The target is a DUF6385 domain-containing protein from Bacillales.

Target sequence: MLGATITTGTLSSVTAISQKSFLEQETLGITTADALTPLSPVTTSILGLYSFFVYNSGTNPVNTQVEVSADGTHYFVDTISIDPLAAGSVDVLVPARFLKYTRLSYSSTTPGSPSTIDVIVNAQGT

Starting nanobody, numbered sequentially along the chain: QVQLQESGGGLVQPGGSLRLSCAASGSIEDIFLMGWYRQAPGKQREQVATIYSSGSTRYADSVKGRFTISRDNAKNTVYLQMNSLKPEDTAVYYCNAIDIDSSYRKDSSWGQGTQVTVSS

In silico complex, binder last:
């Protein structure tokens, strides 16, 4: 298998990507809220691998979960972090189920104590 | 296993500039992000700037437009260019790195800190 490097505006981009990870979407500097809040869903390919990297750069813990949907309206919890994501820590959540839509949802673990998170969705094609 | 060495702190007048440096050594191939935090006396540590292995950057609102984080991959060094400094920027500045190995284990490494003082 060839790895390919994909650049904006390149067709057969390409190329052989050596199966290195590439970044599809970043949502940086999210202020958490007490209510469970979803990010915009990602249209999930059945041929790709997807992971959600979550970095808590704030001062308070954050709950995270991955949700999946066949229709974009009705979401089911796929993966829940067992422990809250501590301040200064990173978590990686990988969906176990692959429906058409996948999203990360988050909430402040302690009511009234928001934090700041960065979410990066990595996709790896083969 | 990443060791971080900070430099570049000091005393500066309001409106001045400083450039902080953070050199990483050790097992640096797995570094996911590097960044700068600061802590003023009696306050909680706060994030200042982060640079990801992708090159993406994030800044605290209080420093946007004044601070720039950058990296030199050949030297495994991250810089924080601080312009238009204010007395409110006075703090100990800490370099931070988070690496994630192939087993998704995450380790946080911190420097010893460098003092930045902006005298009013």
């Amino acid at each position: 298998m060839l790895g390919a490097t994909i650049t904006t505006g390149t067709l057969s981009s390409v190329t052989a990507i050596s199966q290195k990870s590439f970044l599809e979407q970043e949502t940086l500097g999210i202020t958490t809220a007490d209510a469970l809040t979803p990010l915009s869903p990602v249209t999930t390919s059945i041929l790709g691998l997807y992971s959600f990297f979550v970095y808590n750069s704030g001062t308070n813990p954050v709950n995270t979960q991955v949700e999946v949907s066949a229709d974009g309206t009705h979401y089911f919890v796929d993966t829940i972090s067992i422990d809250p994501l501590a301040a200064g820590s990173v978590d990686v959540l990988v969906p176990a189920r692959f429906l058409k839509y996948t999203r990360l949802s988050y909430s402040s673990t302690t009511p009234g104590s928001p934090s700041t998170i960065d979410v990066i969705v990595n996709a790896q094609g083969t | 296993q990443v060791q971080l060495q900070e430099s570049g702190g000091g005393l500066v007048q309001p409106g001045g500039s400083l450039r902080l440096s953070c050199a990483a050594s050790g097992s640096i191939e797995d570094i996911f992000l590097m960044g700068w935090y600061r802590q003023a006396p009696g306050k909680q540590r706060e994030q200042v700037a982060t640079i990801y292995s992708s090159g993406s950057t994030r800044y605290a609102d209080s420093v946007k437009g004044r601070f720039t984080i950058s990296r030199d991959n050949a030297k495994n060094t991250v810089y924080l260019q601080m312009n238009s400094l204010k007395p409110e920027d006075t703090a100990v500045y800490y370099c931070n790195a988070i690496d994630i190995d192939s087993s998704y284990r995450k380790d946080s490494s911190w420097g010893q800190g460098t003092q930045v003082t902006v005298s009013s």

All structures and binding outcomes here are computed predictions, not measurements.

## Step 1: position 52

Changing Y to F at binder position 52, in CDR2, gives a large predicted gain in binding. The starting design has no reliable placement on the target, whereas the variant settles with F52 against target L28, Y55, D118 and I120. Only a hydroxyl is removed, which suggests that this largely nonpolar patch suits a plain aromatic ring. The variant becomes the incumbent.

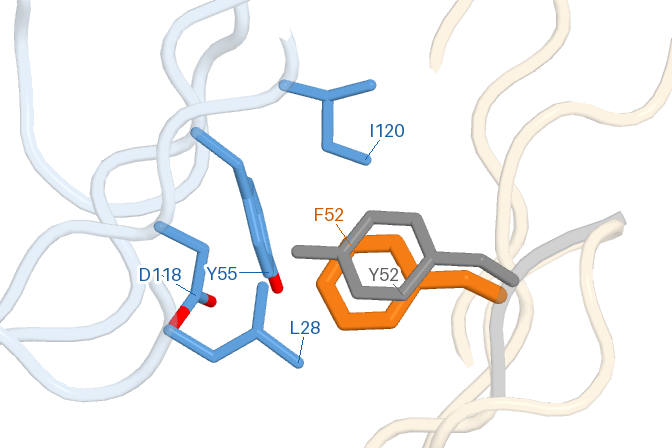
Y to F at position 52 beside target L28, Y55, D118 and I120, with the old side chain gray, the new one orange and target residues blue. Dashes in these pictures mark polar contacts in a single prediction; a bond that most other predictions lack is treated as absent in the text.

## Step 2: positions 56 and 100

The substitutions are S to G at position 56 (CDR2) and I to Y at position 100 (CDR3), and their computed consequence is a large loss. In the incumbent, S56 hydrogen-bonds to target E26 and I100 rests on target F53 and V92. The variant cannot be placed with confidence. Glycine removes the hydroxyl and tyrosine may crowd the hydrophobic contact; either could be responsible.

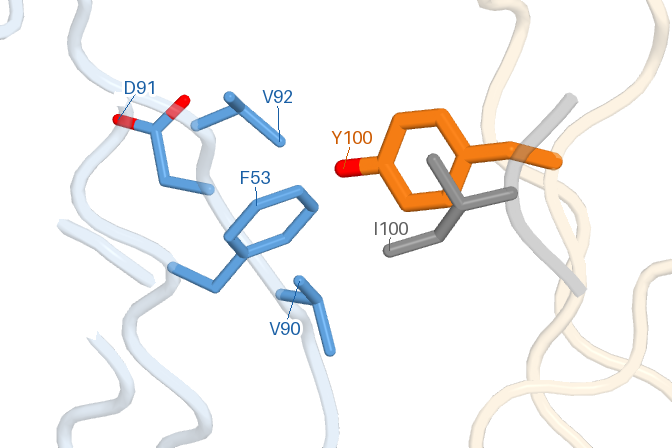
I to Y at position 100, laid onto the incumbent's pose near target F53, V90, D91 and V92.

## Step 3: positions 54 and 100

With S to D at position 54 (CDR2) and I to L at position 100, the binder should hold the target far less tightly than the incumbent. S54 hydrogen-bonds to target E26, so aspartate would set like charges together. Leucine branches differently from isoleucine and may fit target F53 and V92 less well. No dependable pose remains to distinguish these explanations.

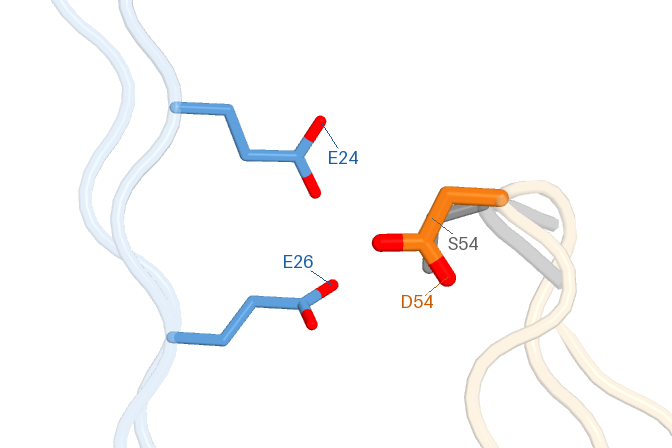
S to D at position 54, overlaid on the incumbent's pose beside target E24 and E26.

## Step 4: positions 50, 56 and 58

A variant with T to I at position 50, S to Q at 56 and R to K at 58, all in CDR2, engages the target much more weakly in the model. Its placement is uncertain. The incumbent's T50 only grazes target Y55, but S56 bonds to target E26, and R58 lies against target L28 and G29, hydrogen-bonds to S57 and forms a salt bridge with D118. Lysine keeps the charge but lacks the flat guanidinium group that may support this network.

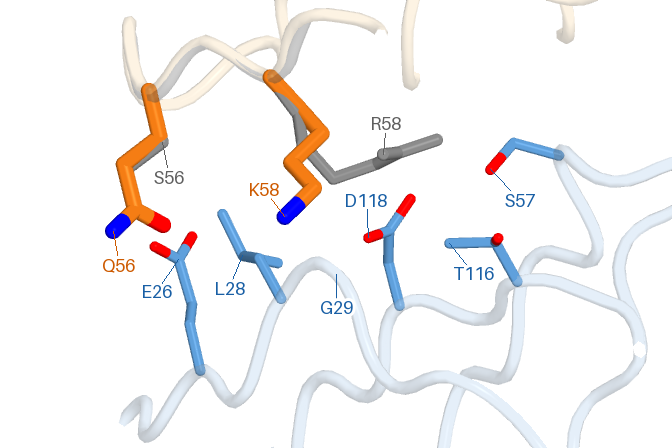
R to K at position 58 and S to Q at 56, laid onto the incumbent's pose near target E26, L28, S57 and D118.

## Step 5: positions 33 and 50

For L to G at position 33 (CDR1) with T to Y at position 50, the predicted result is a large loss, with no settled binding mode. L33 packs against target Y55, which T50 just reaches. Glycine strips away that packing, while a tyrosine at 50 may not have room.

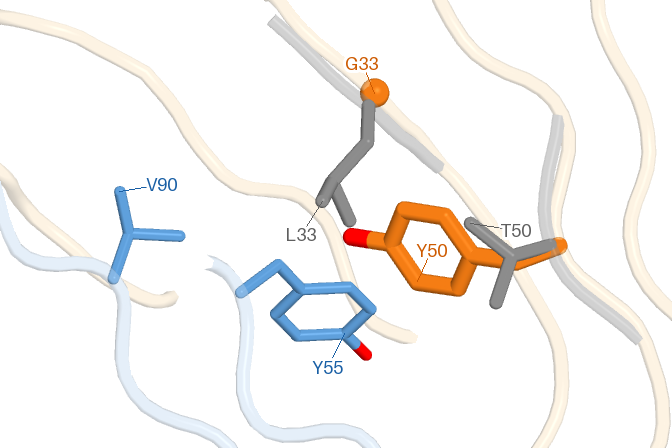
L to G at position 33 and T to Y at 50, overlaid on the incumbent's pose near target Y55 and V90.

## Step 6: positions 52, 58 and 96

This step combines F to N at position 52, R to Y at 58 and N to Y at 96 (CDR3). The modelled effect on complex formation is a steep decline, leaving no credible pose. The variant gives up both the F52 ring and the charge that pairs with target D118, and adds bulk where N96 brushes target Y55. Their separate costs are unknown.

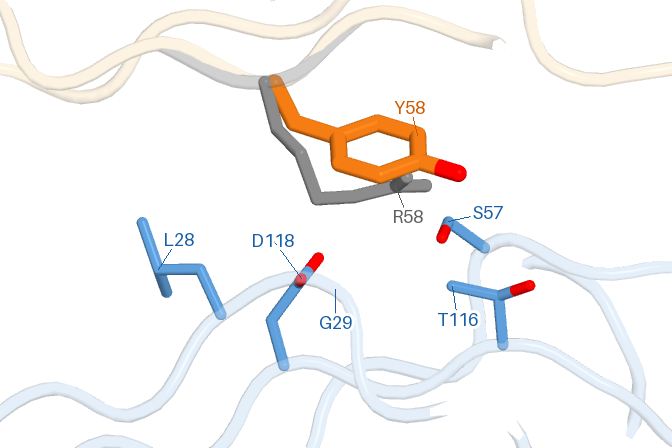
R to Y at position 58, laid onto the incumbent's pose near target L28, G29, S57 and D118.

## Step 7: position 32

The variant with F to V at position 32, in CDR1, is expected to bind far less tightly. F32 covers target F53 and I120, and this substitution alone leaves the binder without a reliable placement. Valine is also hydrophobic, but probably too short to span both residues.

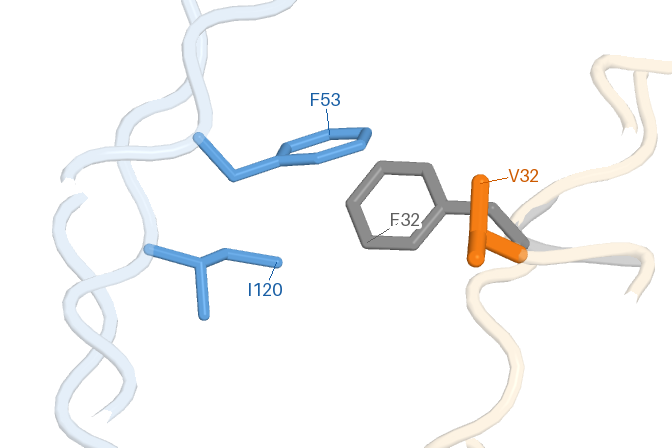
F to V at position 32 beside target F53 and I120.

## Step 8: positions 52, 58 and 100

With F to M at position 52, R to K at 58 and I to V at 100, predicted engagement is much weaker than the incumbent's. Each substitution preserves hydrophobicity or charge, yet no convincing pose survives. Shape may therefore matter in at least one of the contacts around target Y55, D118 and F53.

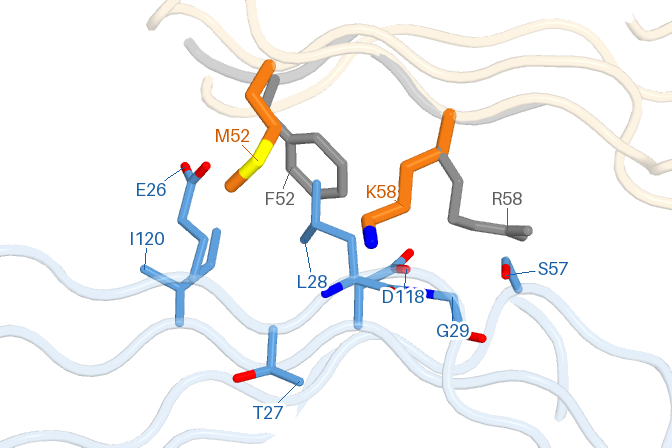
R to K at position 58 and F to M at 52, overlaid on the incumbent's pose near target L28, S57, D118 and I120.

## Step 9: positions 34, 54 and 99

Combining M to I at position 34 (CDR1), S to I at 54 and D to S at 99 (CDR3) yields a predicted gain. Position 54 trades its hydrogen bond to target E26 for packing on target E24 and I120, so that bond is evidently dispensable. Positions 34 and 99 make no persistent contact before or after, and binder K106 loses its packing on target V90. The new nonpolar contact is a plausible cause, though it is not isolated. All three substitutions carry forward.

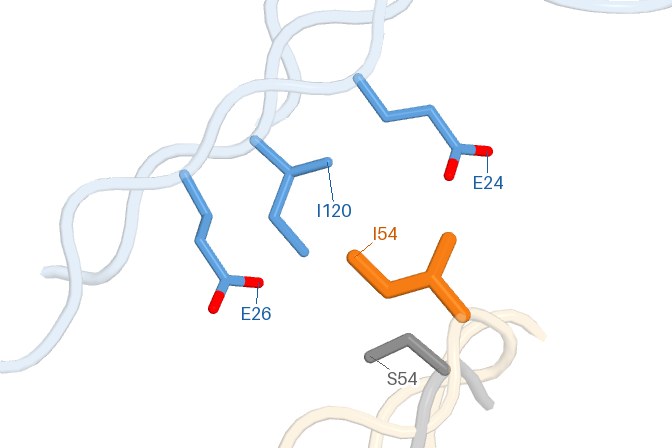
S to I at position 54 beside target E24, E26 and I120.

## Step 10: positions 32, 58 and 96

Here the substitutions are F to M at position 32, R to T at 58 and N to L at 96, and the computed consequence is a large loss. In the new incumbent, F32 contacts target F53, V90 and I120. Methionine lacks its flat face, threonine cannot form a salt bridge with target D118, and leucine alters a marginal contact with target Y55. Any of these may contribute to the unresolved pose.

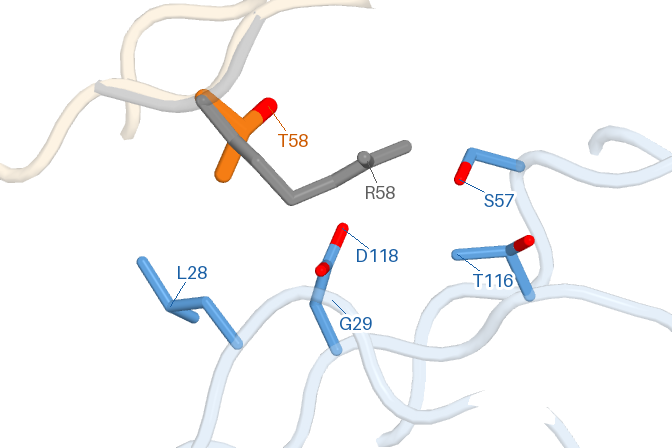
R to T at position 58, laid onto the incumbent's pose near target L28, G29, S57 and D118.

## Step 11: positions 58 and 104

R to N at position 58 with Y to L at position 104 (CDR3) should bind far less tightly than the incumbent. Y104 hydrogen-bonds to target S51 and lies across target V92 and V94. Leucine cannot make that bond, and asparagine lacks the reach and charge of R58. With both changed, the binder finds no dependable position.

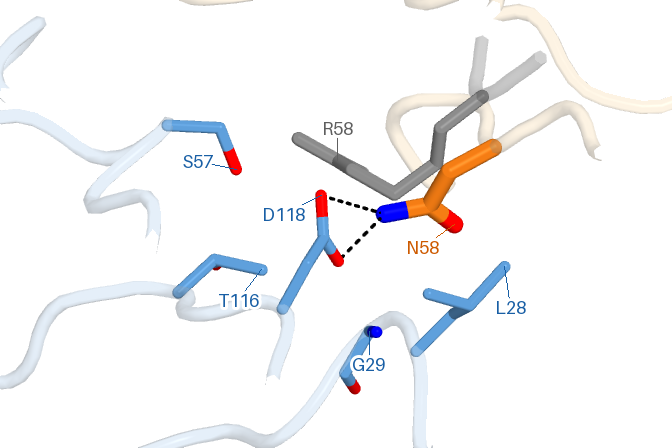
R to N at position 58 near target L28, G29, S57 and D118.

## Step 12: positions 57 and 105

The variant with T to I at position 57 (CDR2) and R to N at 105 (CDR3) engages the target more strongly in the model. Binder position 57 only skims target L28 in either form, and 105 has no lasting contact. Elsewhere, framework Q44 gains packing on target T59, while F52 loses contact with target L28. The substituted residues' own contacts do not explain the gain. Both substitutions join the incumbent.

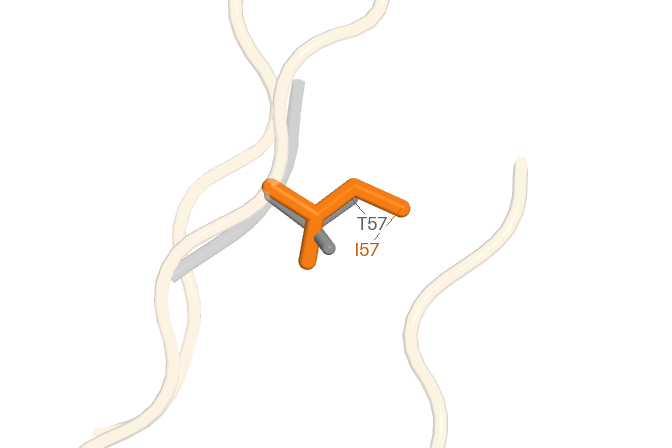
T to I at position 57, with no target residue close enough to be drawn.

## Step 13: position 52

For F to L at position 52, the predicted result is a large loss. The incumbent's F52 sits on target Y55, D118 and I120, while the leucine variant has no trustworthy pose. Together with step 1, this single substitution suggests that the site needs an aromatic ring without a polar tip.

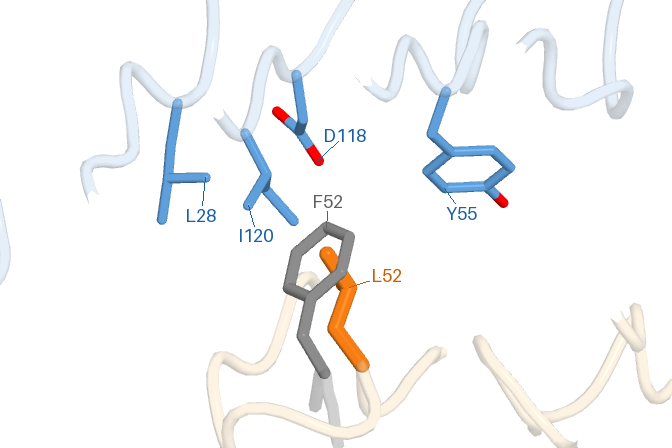
F to L at position 52 near target L28, Y55, D118 and I120.

## Step 14: position 58

The substitution is R to L at position 58, and its modelled consequence is a sharp drop in binding, with placement left uncertain. Leucine might still pack against target L28 and G29, but can neither hydrogen-bond to target S57 nor pair with D118. This isolates the importance of R58 and points to its polar contacts.

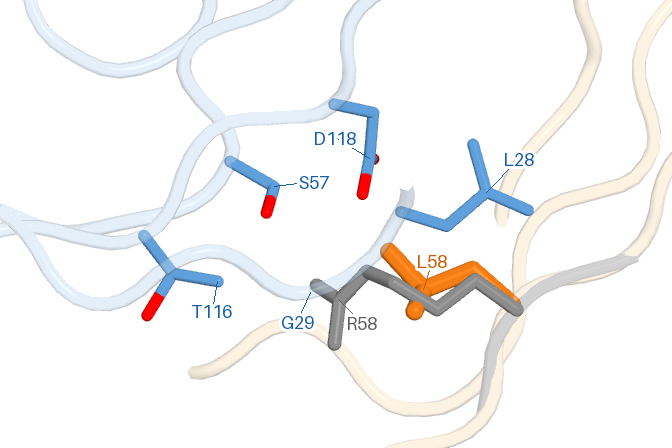
R to L at position 58, overlaid on the incumbent's pose near target L28, G29, S57 and D118.

## Step 15: positions 33, 56 and 100

With L to V at position 33, S to D at 56 and I to N at 100, the binder is expected to hold the target far less tightly. Valine shortens the reach toward target Y55, aspartate would face acidic target E26, and asparagine brings a polar group to target F53, V90 and V92. No reliable pose emerges, and the cause cannot be narrowed to one substitution.

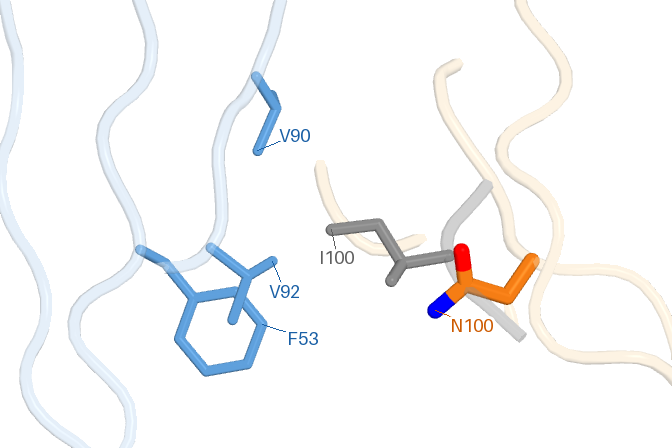
I to N at position 100, laid onto the incumbent's pose near target F53, V90 and V92.

## What the predictions favor

The best design is the incumbent from step 12, which keeps the substitutions of steps 1, 9 and 12. It has a confidently modelled interface and is predicted to bind far better than the start.

Final sequence: QVQLQESGGGLVQPGGSLRLSCAASGSIEDIFLIGWYRQAPGKQREQVATIFSIGSIRYADSVKGRFTISRDNAKNTVYLQMNSLKPEDTAVYYCNAISIDSSYNKDSSWGQGTQVTVSS

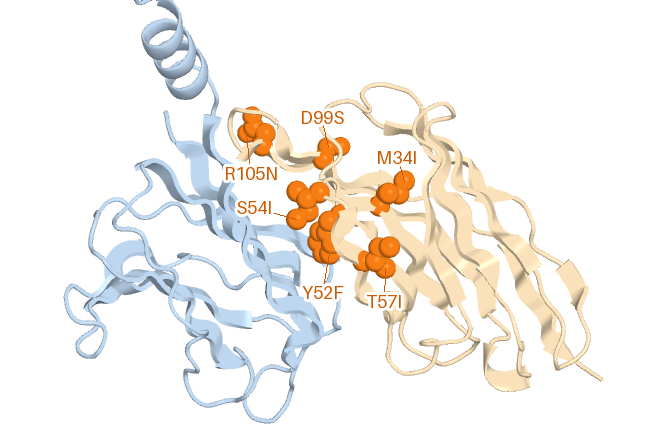
The whole final complex, with the target pale blue, the binder pale orange and side chains that differ from the start as orange spheres.

The predictions favor close hydrophobic packing on the target's strands, supported by specific polar contacts. Single substitutions make the strongest case for three binder residues: F32 on target F53 and V90, F52 on target Y55, D118 and I120, and R58 bonded to target S57 and D118.

Combined substitutions give weaker support for nonpolar L33 on target Y55, I54 on target I120 and I100 on target F53, V90 and V92. The same holds for the hydroxyls of S56 and Y104, which bond to target E26 and S51. Binder Y37 and I98 also meet target Y55, and K106 pairs with target D91, but these positions are untested.

The predictions argue against aliphatic replacements for the two phenylalanines, tyrosine at 52 and replacing R58. More tentatively, they disfavor acidic residues facing target E26 and any reshaping of I100.